Student: What is the target, and where does the binder sit on it?

Tutor: It is a CarD-like/TRCF RNAP-interacting domain-containing protein from Clostridia. The site is largely helices and loops, mixing hydrophobic side chains with lysines and arginines. All structures here are computed, so every binding outcome is a prediction, not a measurement.

Student: The target sequence is: MLMFQAGQKIVYPLHGAGYIEDIEGTENGEYYIIRIPSGNVRIRIPKAGAEKSGIRFPEEKVAVEETIVRVGKSKPVLTDNWNLRQKENLGRLKTGKLEQAAEVIKLLYEQEKKKKLSSVECRLLGMARQIVLSEIISVYEINNEKAEELLANWLES

The starting antibody Fv is: VH: QVQLVQSGAEVKKPGASVKVSCKGSGYTLTTEFIHWVRQAPGQRLEWIGEIVPANGHTRYNQKFKGRVTLTVDISASTAYMELSSLRSEDTAVYYCARYNMYIFALDIWGQGTLVTVSS VL: DVVMTQSPLSLPVTPGEPASISCRSSQSILHGGGYSALNWYLQKPGQSPQLLIYGVSNRASGVPDRFSGSGSGTDFTLKISRVEAEDVGVYYCMQDTYGPATFGQGTKVEIK

Co-folded model of the target and the binder:
């Protein structure tokens, strides 16, 4: 049973890295007030349902690098059916796991080498990059430009 | 039941700006893209742009770049489109629509907002 | 931009008879192993557009099976096997394979 405290860094599936800004008490129970710095988004969710939402702690620095480097070294085999491939990628993002989001980036970068990405693929790539970059920024406490450099270097193996 | 409910009709003079709202009902705006499309009288539908509510990321039709701004307020479950430097040819019905990532299509549309630009 | 061209632009029909609407793109919208983001919308009089067909041939939820889509590359077709009075309105094809998304001119279907 995961319990978060005000000020704690978290990762929210599909939104990316953020933090618990406040815990709000109401007559209907307690709510987490979550801030996602990317886009300055504020989310209010019931504390009782937070585990089902898939909110987690950010990975440790070493684990972030090791995970993304491991994904960069992988030799992905692209699913032949385009529709299935994109649904698989969306499913990876919905897991809320760093490795899964990094795999979406890797797969779409490999596909882009072969052919210009469609609008659907550009949308998926943009979501995956925002999710991964936000966690890197949160964990390493760096700006977006530096996070971009780390991500590119780690995926290149 | 998911619905998109838009703000009411607007009458504007050339050079002004307009801001149209699009409120999600039956769910909180999250990671689904919200697209904006317009239809001038007797004309085809024209794509304006899209926004991801989760992080504010946008893409615009280059035709409108520099004049259109898409934003979102997740706590209010509302997306906004602002169009500046209005011209008479901007007279149109403006729609918001939800992009369903599972089927890769705009599956829920707002009722439309008529914006009339006249001197 | 990818230009979408519909034919015919006006289609008067007798109830119970078939109807066919053509949509042609200025360049192939076939991507990644046979996918095209070619969608069909119906805009009934006084209403907003509603999704009929997505991904060339898939019917949206609640769409009757008298509607079917087909085609590939640059040539796409929407068929209505037996037109009903409720089918009147303007039909649009839309491509979203390559940005910006673009729509056809529309085909006005009306009962004669």

How do we name residues?

Tutor: Numbering is sequential along each chain. Binder residues carry HC or LC, for heavy or light chain, and unprefixed residues are the target's. Each step mutates the current lead, the best design so far.

Student: LC Y98, in CDR-L3, only grazes the target's L117 and S119. Does LC Y98->D bind more tightly or more loosely than the start?

Tutor: More loosely, by prediction. No reliable pose emerges, so contacts cannot explain the loss.

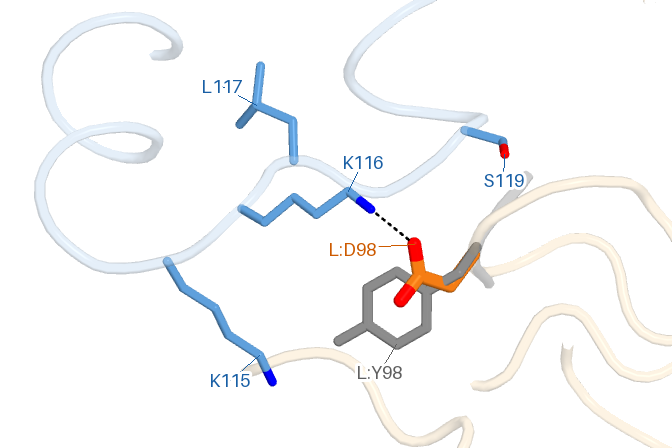
LC Y98->D near K115, K116, L117 and S119, with the old side chain gray, the new one orange and target residues blue. Only one of the repeated predictions is pictured each time, with dashes for its possible hydrogen bonds; only those that persist from model to model count as bonds in the text.

Student: HC V52, in CDR-H2, has no consistent contact with the target. Is HC V52->Y favourable?

Tutor: Yes, it is predicted to be favourable, and it becomes the current lead. The tyrosine rests against M127. Its ring probably spans a gap that valine cannot, and aromatic rings pair well with methionine.

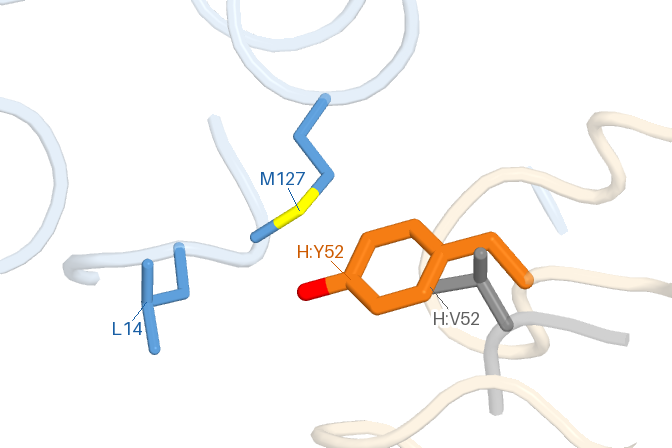
HC V52->Y beside target L14 and M127.

Student: In the same loop, HC N55 lies against Q130. Is HC N55->Y worth synthesizing for tighter binding?

Tutor: No, it is expected to bind worse. The tyrosine hydrogen-bonds to the backbone of L14, H15 and G16 and touches H15, S38, Q130 and I131. Those gains do not explain the result, though fitting in the ring may strain the loop.

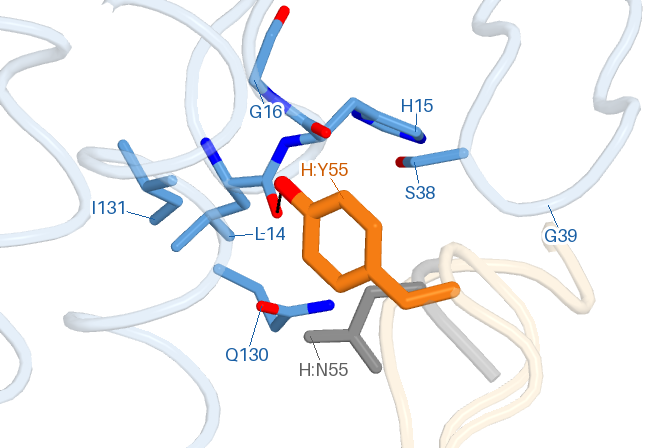
HC N55->Y among target L14, H15, G16, S38, Q130 and I131.

Student: HC Y99, in CDR-H3, both packs against R123 and hydrogen-bonds to it. Is binding lower or higher after HC Y99->A?

Tutor: Lower, in the model. Alanine keeps no stable contact, and HC M101 loses touch with L124. The ring and hydroxyl probably help hold the arginine in place, which a methyl group cannot do.

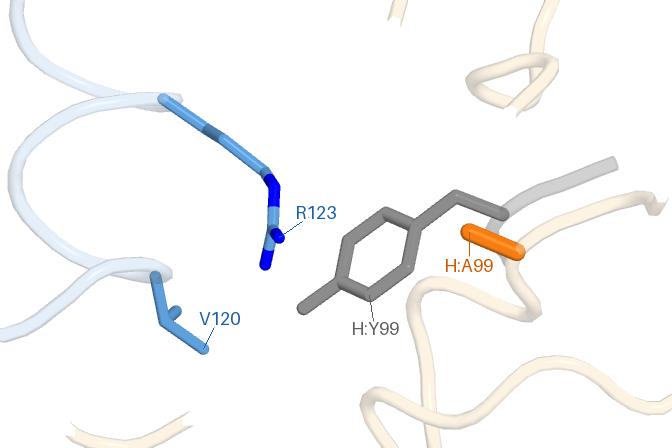
HC Y99->A with target V120 and R123.

Student: HC A54, in CDR-H2, sits against H15. Does HC A54->H tighten or loosen binding?

Tutor: It loosens predicted binding. The histidine touches L14 and H15, and its backbone hydrogen-bonds to H15, so the contacts show no obvious fault. Perhaps stripping water from a polar side chain costs more than they repay.

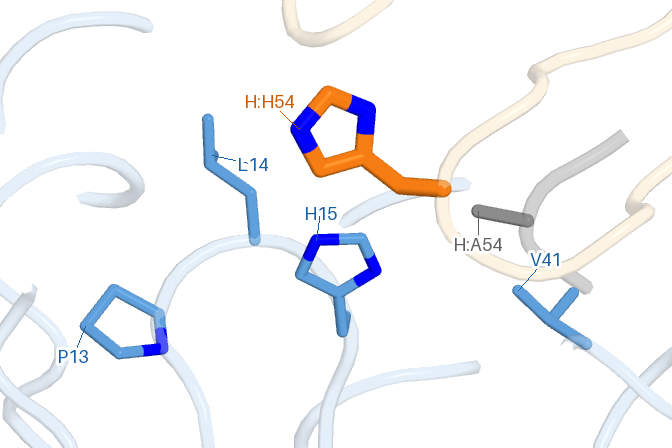
HC A54->H near target P13, L14, H15 and V41.

Student: HC F33, in CDR-H1, leans on R123 and M127. Is HC F33->Q a favourable mutation?

Tutor: No, it is computed to be unfavourable. Glutamine still touches R123 and adds a hydrogen bond to it, but gives up M127. A broad aromatic face serving both residues seems more valuable.

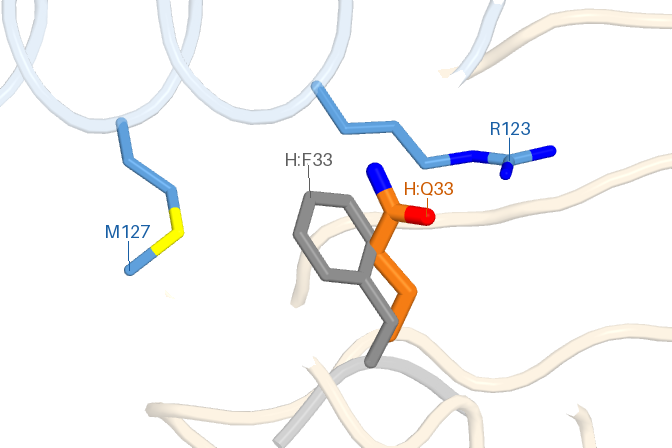
HC F33->Q beside target R123 and M127.

Student: Back at HC A54 and its contact with H15, is the smaller change HC A54->S worth making?

Tutor: No, the prediction is weaker binding. Serine touches H15 just as alanine does, leaving the cause unclear. Since both polar replacements fare worse, a nonpolar methyl may suit this spot better.

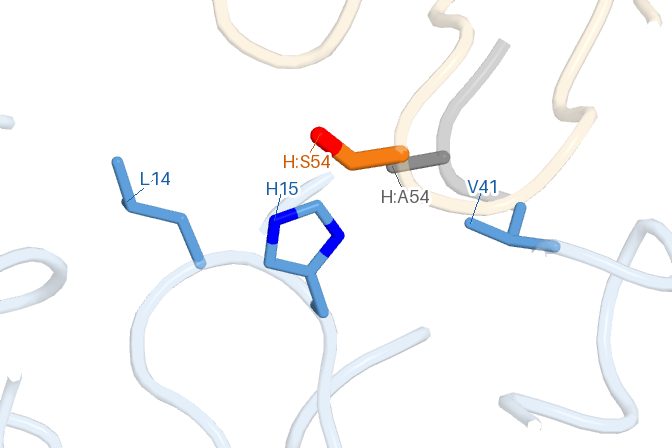
HC A54->S near target L14, H15 and V41.

Student: LC D96, in CDR-L3, forms a salt bridge with R123. Does binding rise or fall with LC D96->H?

Tutor: Predicted binding falls sharply, and the complex has no dependable pose. The likely cause is losing the negative charge beside the arginine, perhaps compounded by crowding from the ring.

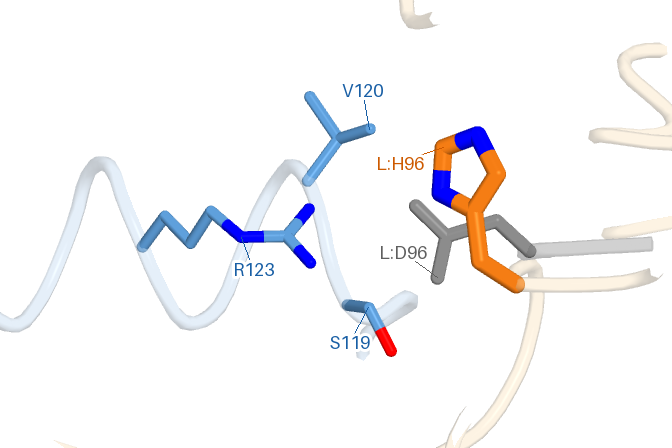
LC D96->H with target S119, V120 and R123.

Student: LC D96->G removes that salt-bridging side chain altogether. Is it tighter or looser than the current lead?

Tutor: Looser in the model, though less drastically than with histidine. Glycine only brushes S119, and LC Y98 loses its contact with K116. A loss without added bulk suggests that the charge itself matters.

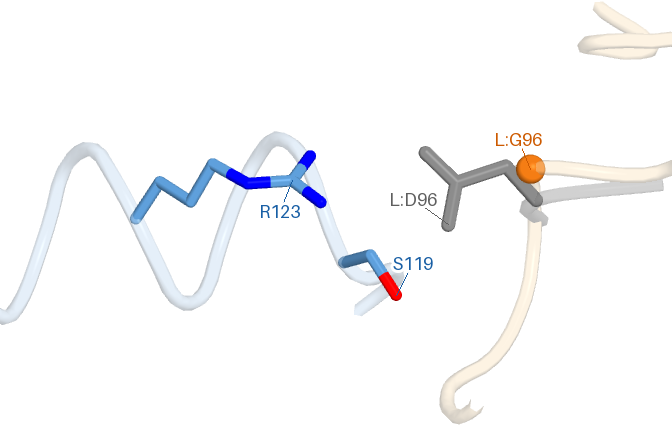
LC D96->G with target S119 and R123.

Student: HC H57, in CDR-H2, rests on G126. Would HC H57->I favour binding?

Tutor: Yes, the predicted gain is large, and it joins HC V52->Y in the current lead. Isoleucine lies against Q130 instead. Its branched hydrocarbon may fit the nonpolar stem of that glutamine while avoiding the cost of burying a polar ring.

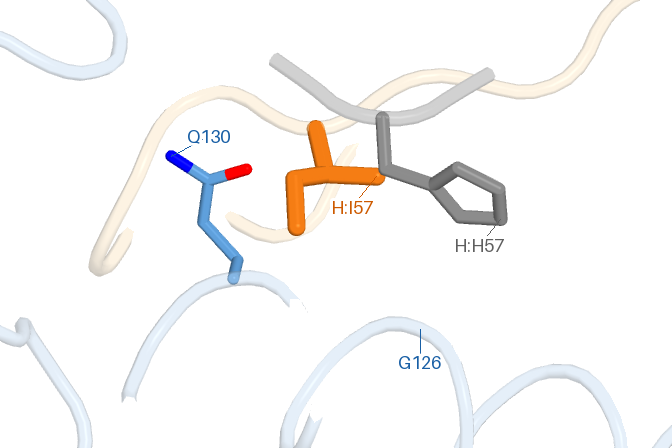
HC H57->I beside target G126 and Q130.

Student: HC Y102, in CDR-H3, now touches L90 and hydrogen-bonds to K94. Is HC Y102->D worth synthesizing?

Tutor: Likely yes, as it is expected to bind better, and it is carried forward. Its backbone hydrogen-bonds to K87, HC F104 gains contact with K87, and HC M101 trades L124 for L90. A negative charge probably suits the nearby lysines, although no salt bridge appears.

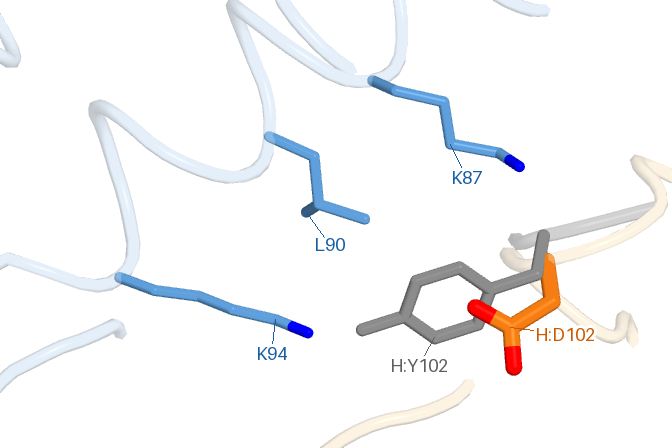
HC Y102->D near target K87, L90 and K94.

Student: LC Y35, in CDR-L1, lies against W82. Is binding lower or higher after LC Y35->N?

Tutor: Lower, by prediction. Asparagine scarcely reaches W82, and contacts around H15 and S38 rearrange across the interface. Losing the pairing of aromatic rings may let the whole binder shift.

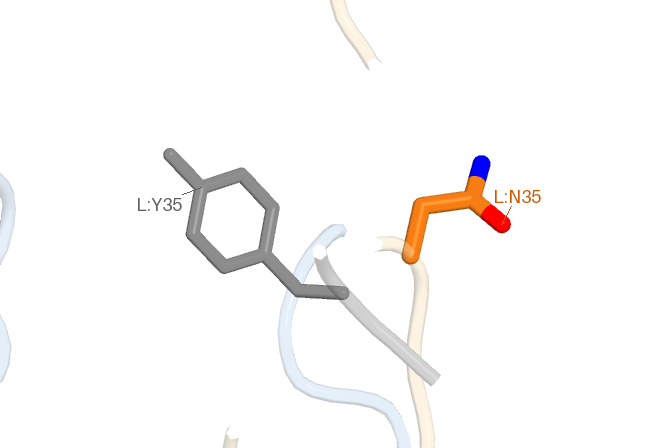
LC Y35->N, with the old binder laid onto the new pose and no target residue close enough to draw.

Student: In that loop, LC G33 just skims D80 and W82. Does LC G33->F bind more tightly or more loosely?

Tutor: Neither; modelled binding is about the same, so the current lead stays. Phenylalanine settles against D80, W82 and R85. The added packing may be offset by losing glycine's backbone freedom.

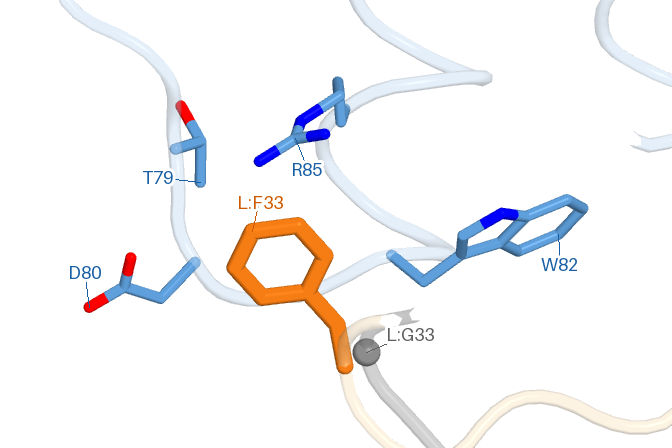
LC G33->F beside target T79, D80, W82 and R85.

Student: LC T97, in CDR-L3, shares a backbone-to-backbone hydrogen bond with S119. Is LC T97->H favourable?

Tutor: No, the prediction is unfavourable. That bond survives and CDR-L1 gains contacts with W82, but HC I57 leaves Q130, and hydrogen bonds to S38 and K116 disappear. The larger side chain may nudge the binder into a poorer fit.

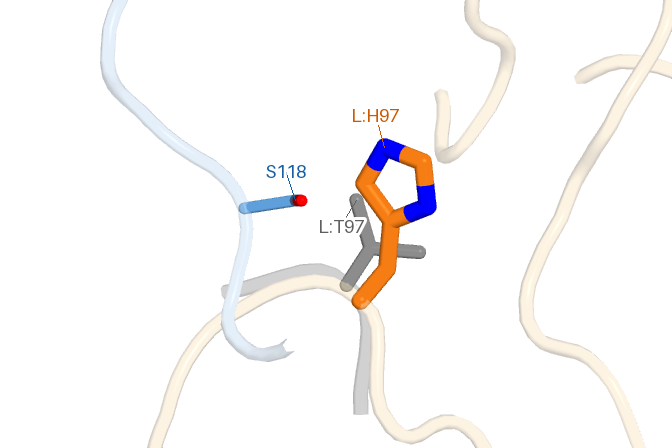
LC T97->H near target S118.

Student: HC F104, in CDR-H3, nestles among W82, Q86, K87 and V120. Is HC F104->M worth making?

Tutor: No, computed binding is weaker. Methionine keeps W82 and V120 but misses Q86 and K87, while LC H31 loses its bonds to the backbone of K116 and S118. A flexible chain probably fills this space less well than a ring.

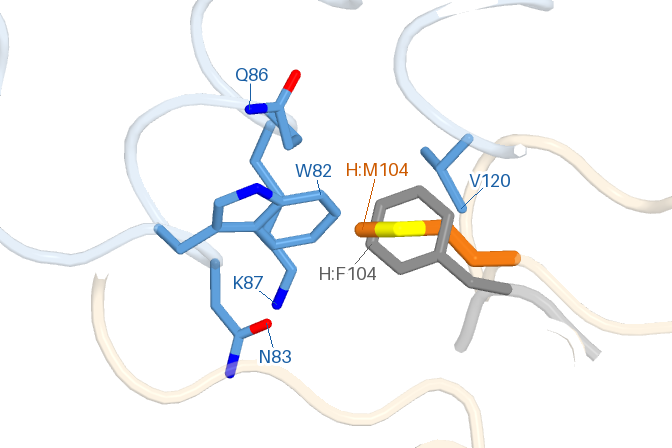
HC F104->M among target W82, N83, Q86, K87 and V120.

Student: Returning to HC F33, which covers R123 and M127, does HC F33->T raise or lower binding?

Tutor: It lowers predicted binding. Threonine hardly reaches either residue. Together with the glutamine result, this suggests that the position needs a large hydrophobic face.

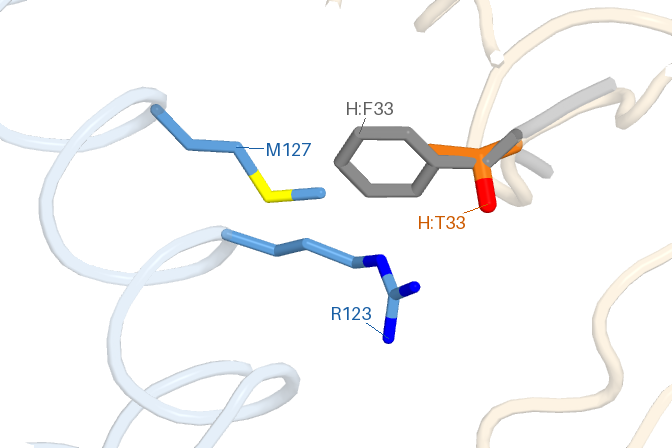
HC F33->T beside target R123 and M127.

Student: HC M101, in CDR-H3, touches L90. Is HC M101->L tighter or looser?

Tutor: Neither; it is expected to bind about as well, and it is not kept. Leucine preserves the L90 contact, so a similarly sized hydrophobic side chain seems sufficient.

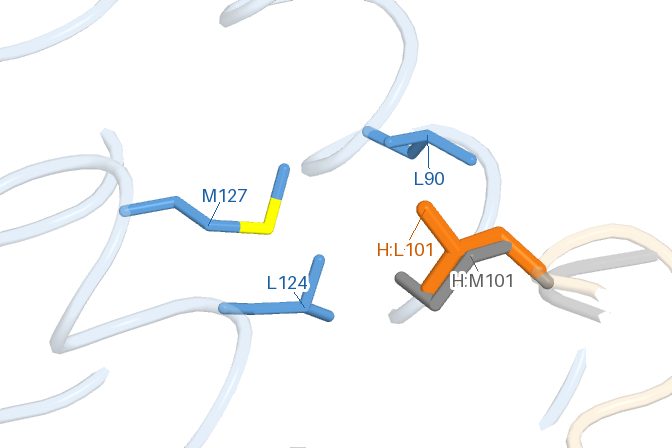
HC M101->L near target L90, L124 and M127.

Student: Which design is best overall?

Tutor: HC V52->Y + HC H57->I + HC Y102->D, which has a confidently modelled interface and is predicted to bind far better than the start. Its sequence is: VH: QVQLVQSGAEVKKPGASVKVSCKGSGYTLTTEFIHWVRQAPGQRLEWIGEIYPANGITRYNQKFKGRVTLTVDISASTAYMELSSLRSEDTAVYYCARYNMDIFALDIWGQGTLVTVSS VL: DVVMTQSPLSLPVTPGEPASISCRSSQSILHGGGYSALNWYLQKPGQSPQLLIYGVSNRASGVPDRFSGSGSGTDFTLKISRVEAEDVGVYYCMQDTYGPATFGQGTKVEIK

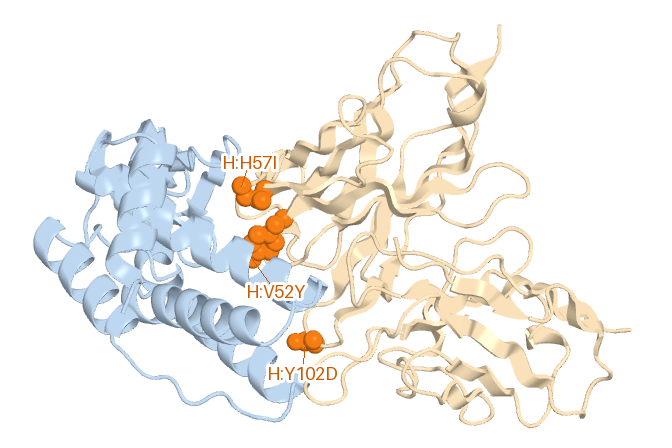
The final complex, with the target pale blue, the binder pale orange and side chains that differ from the start as orange spheres.

Student: What does this target want from a binder?

Tutor: The predictions favour surrounding R123 with acids, HC E50 and LC D96, and aromatic rings, HC F33 and HC Y99. They also favour rings against W82, from HC F104 and LC Y35, while the CDR-L3 backbone holds S119. Around that core, they prefer an aromatic HC Y52 on M127, a branched hydrophobic HC I57 on Q130, and a small acidic HC D102 near K87. Beside L90, methionine and leucine serve about equally at HC position 101.

They argue against removing those rings or the charge of LC D96, making HC A54 polar, enlarging HC N55 or LC T97, and replacing LC Y98 with aspartate. Extra contacts alone do not ensure better predicted binding, so judge each mutation by how the whole interface fares.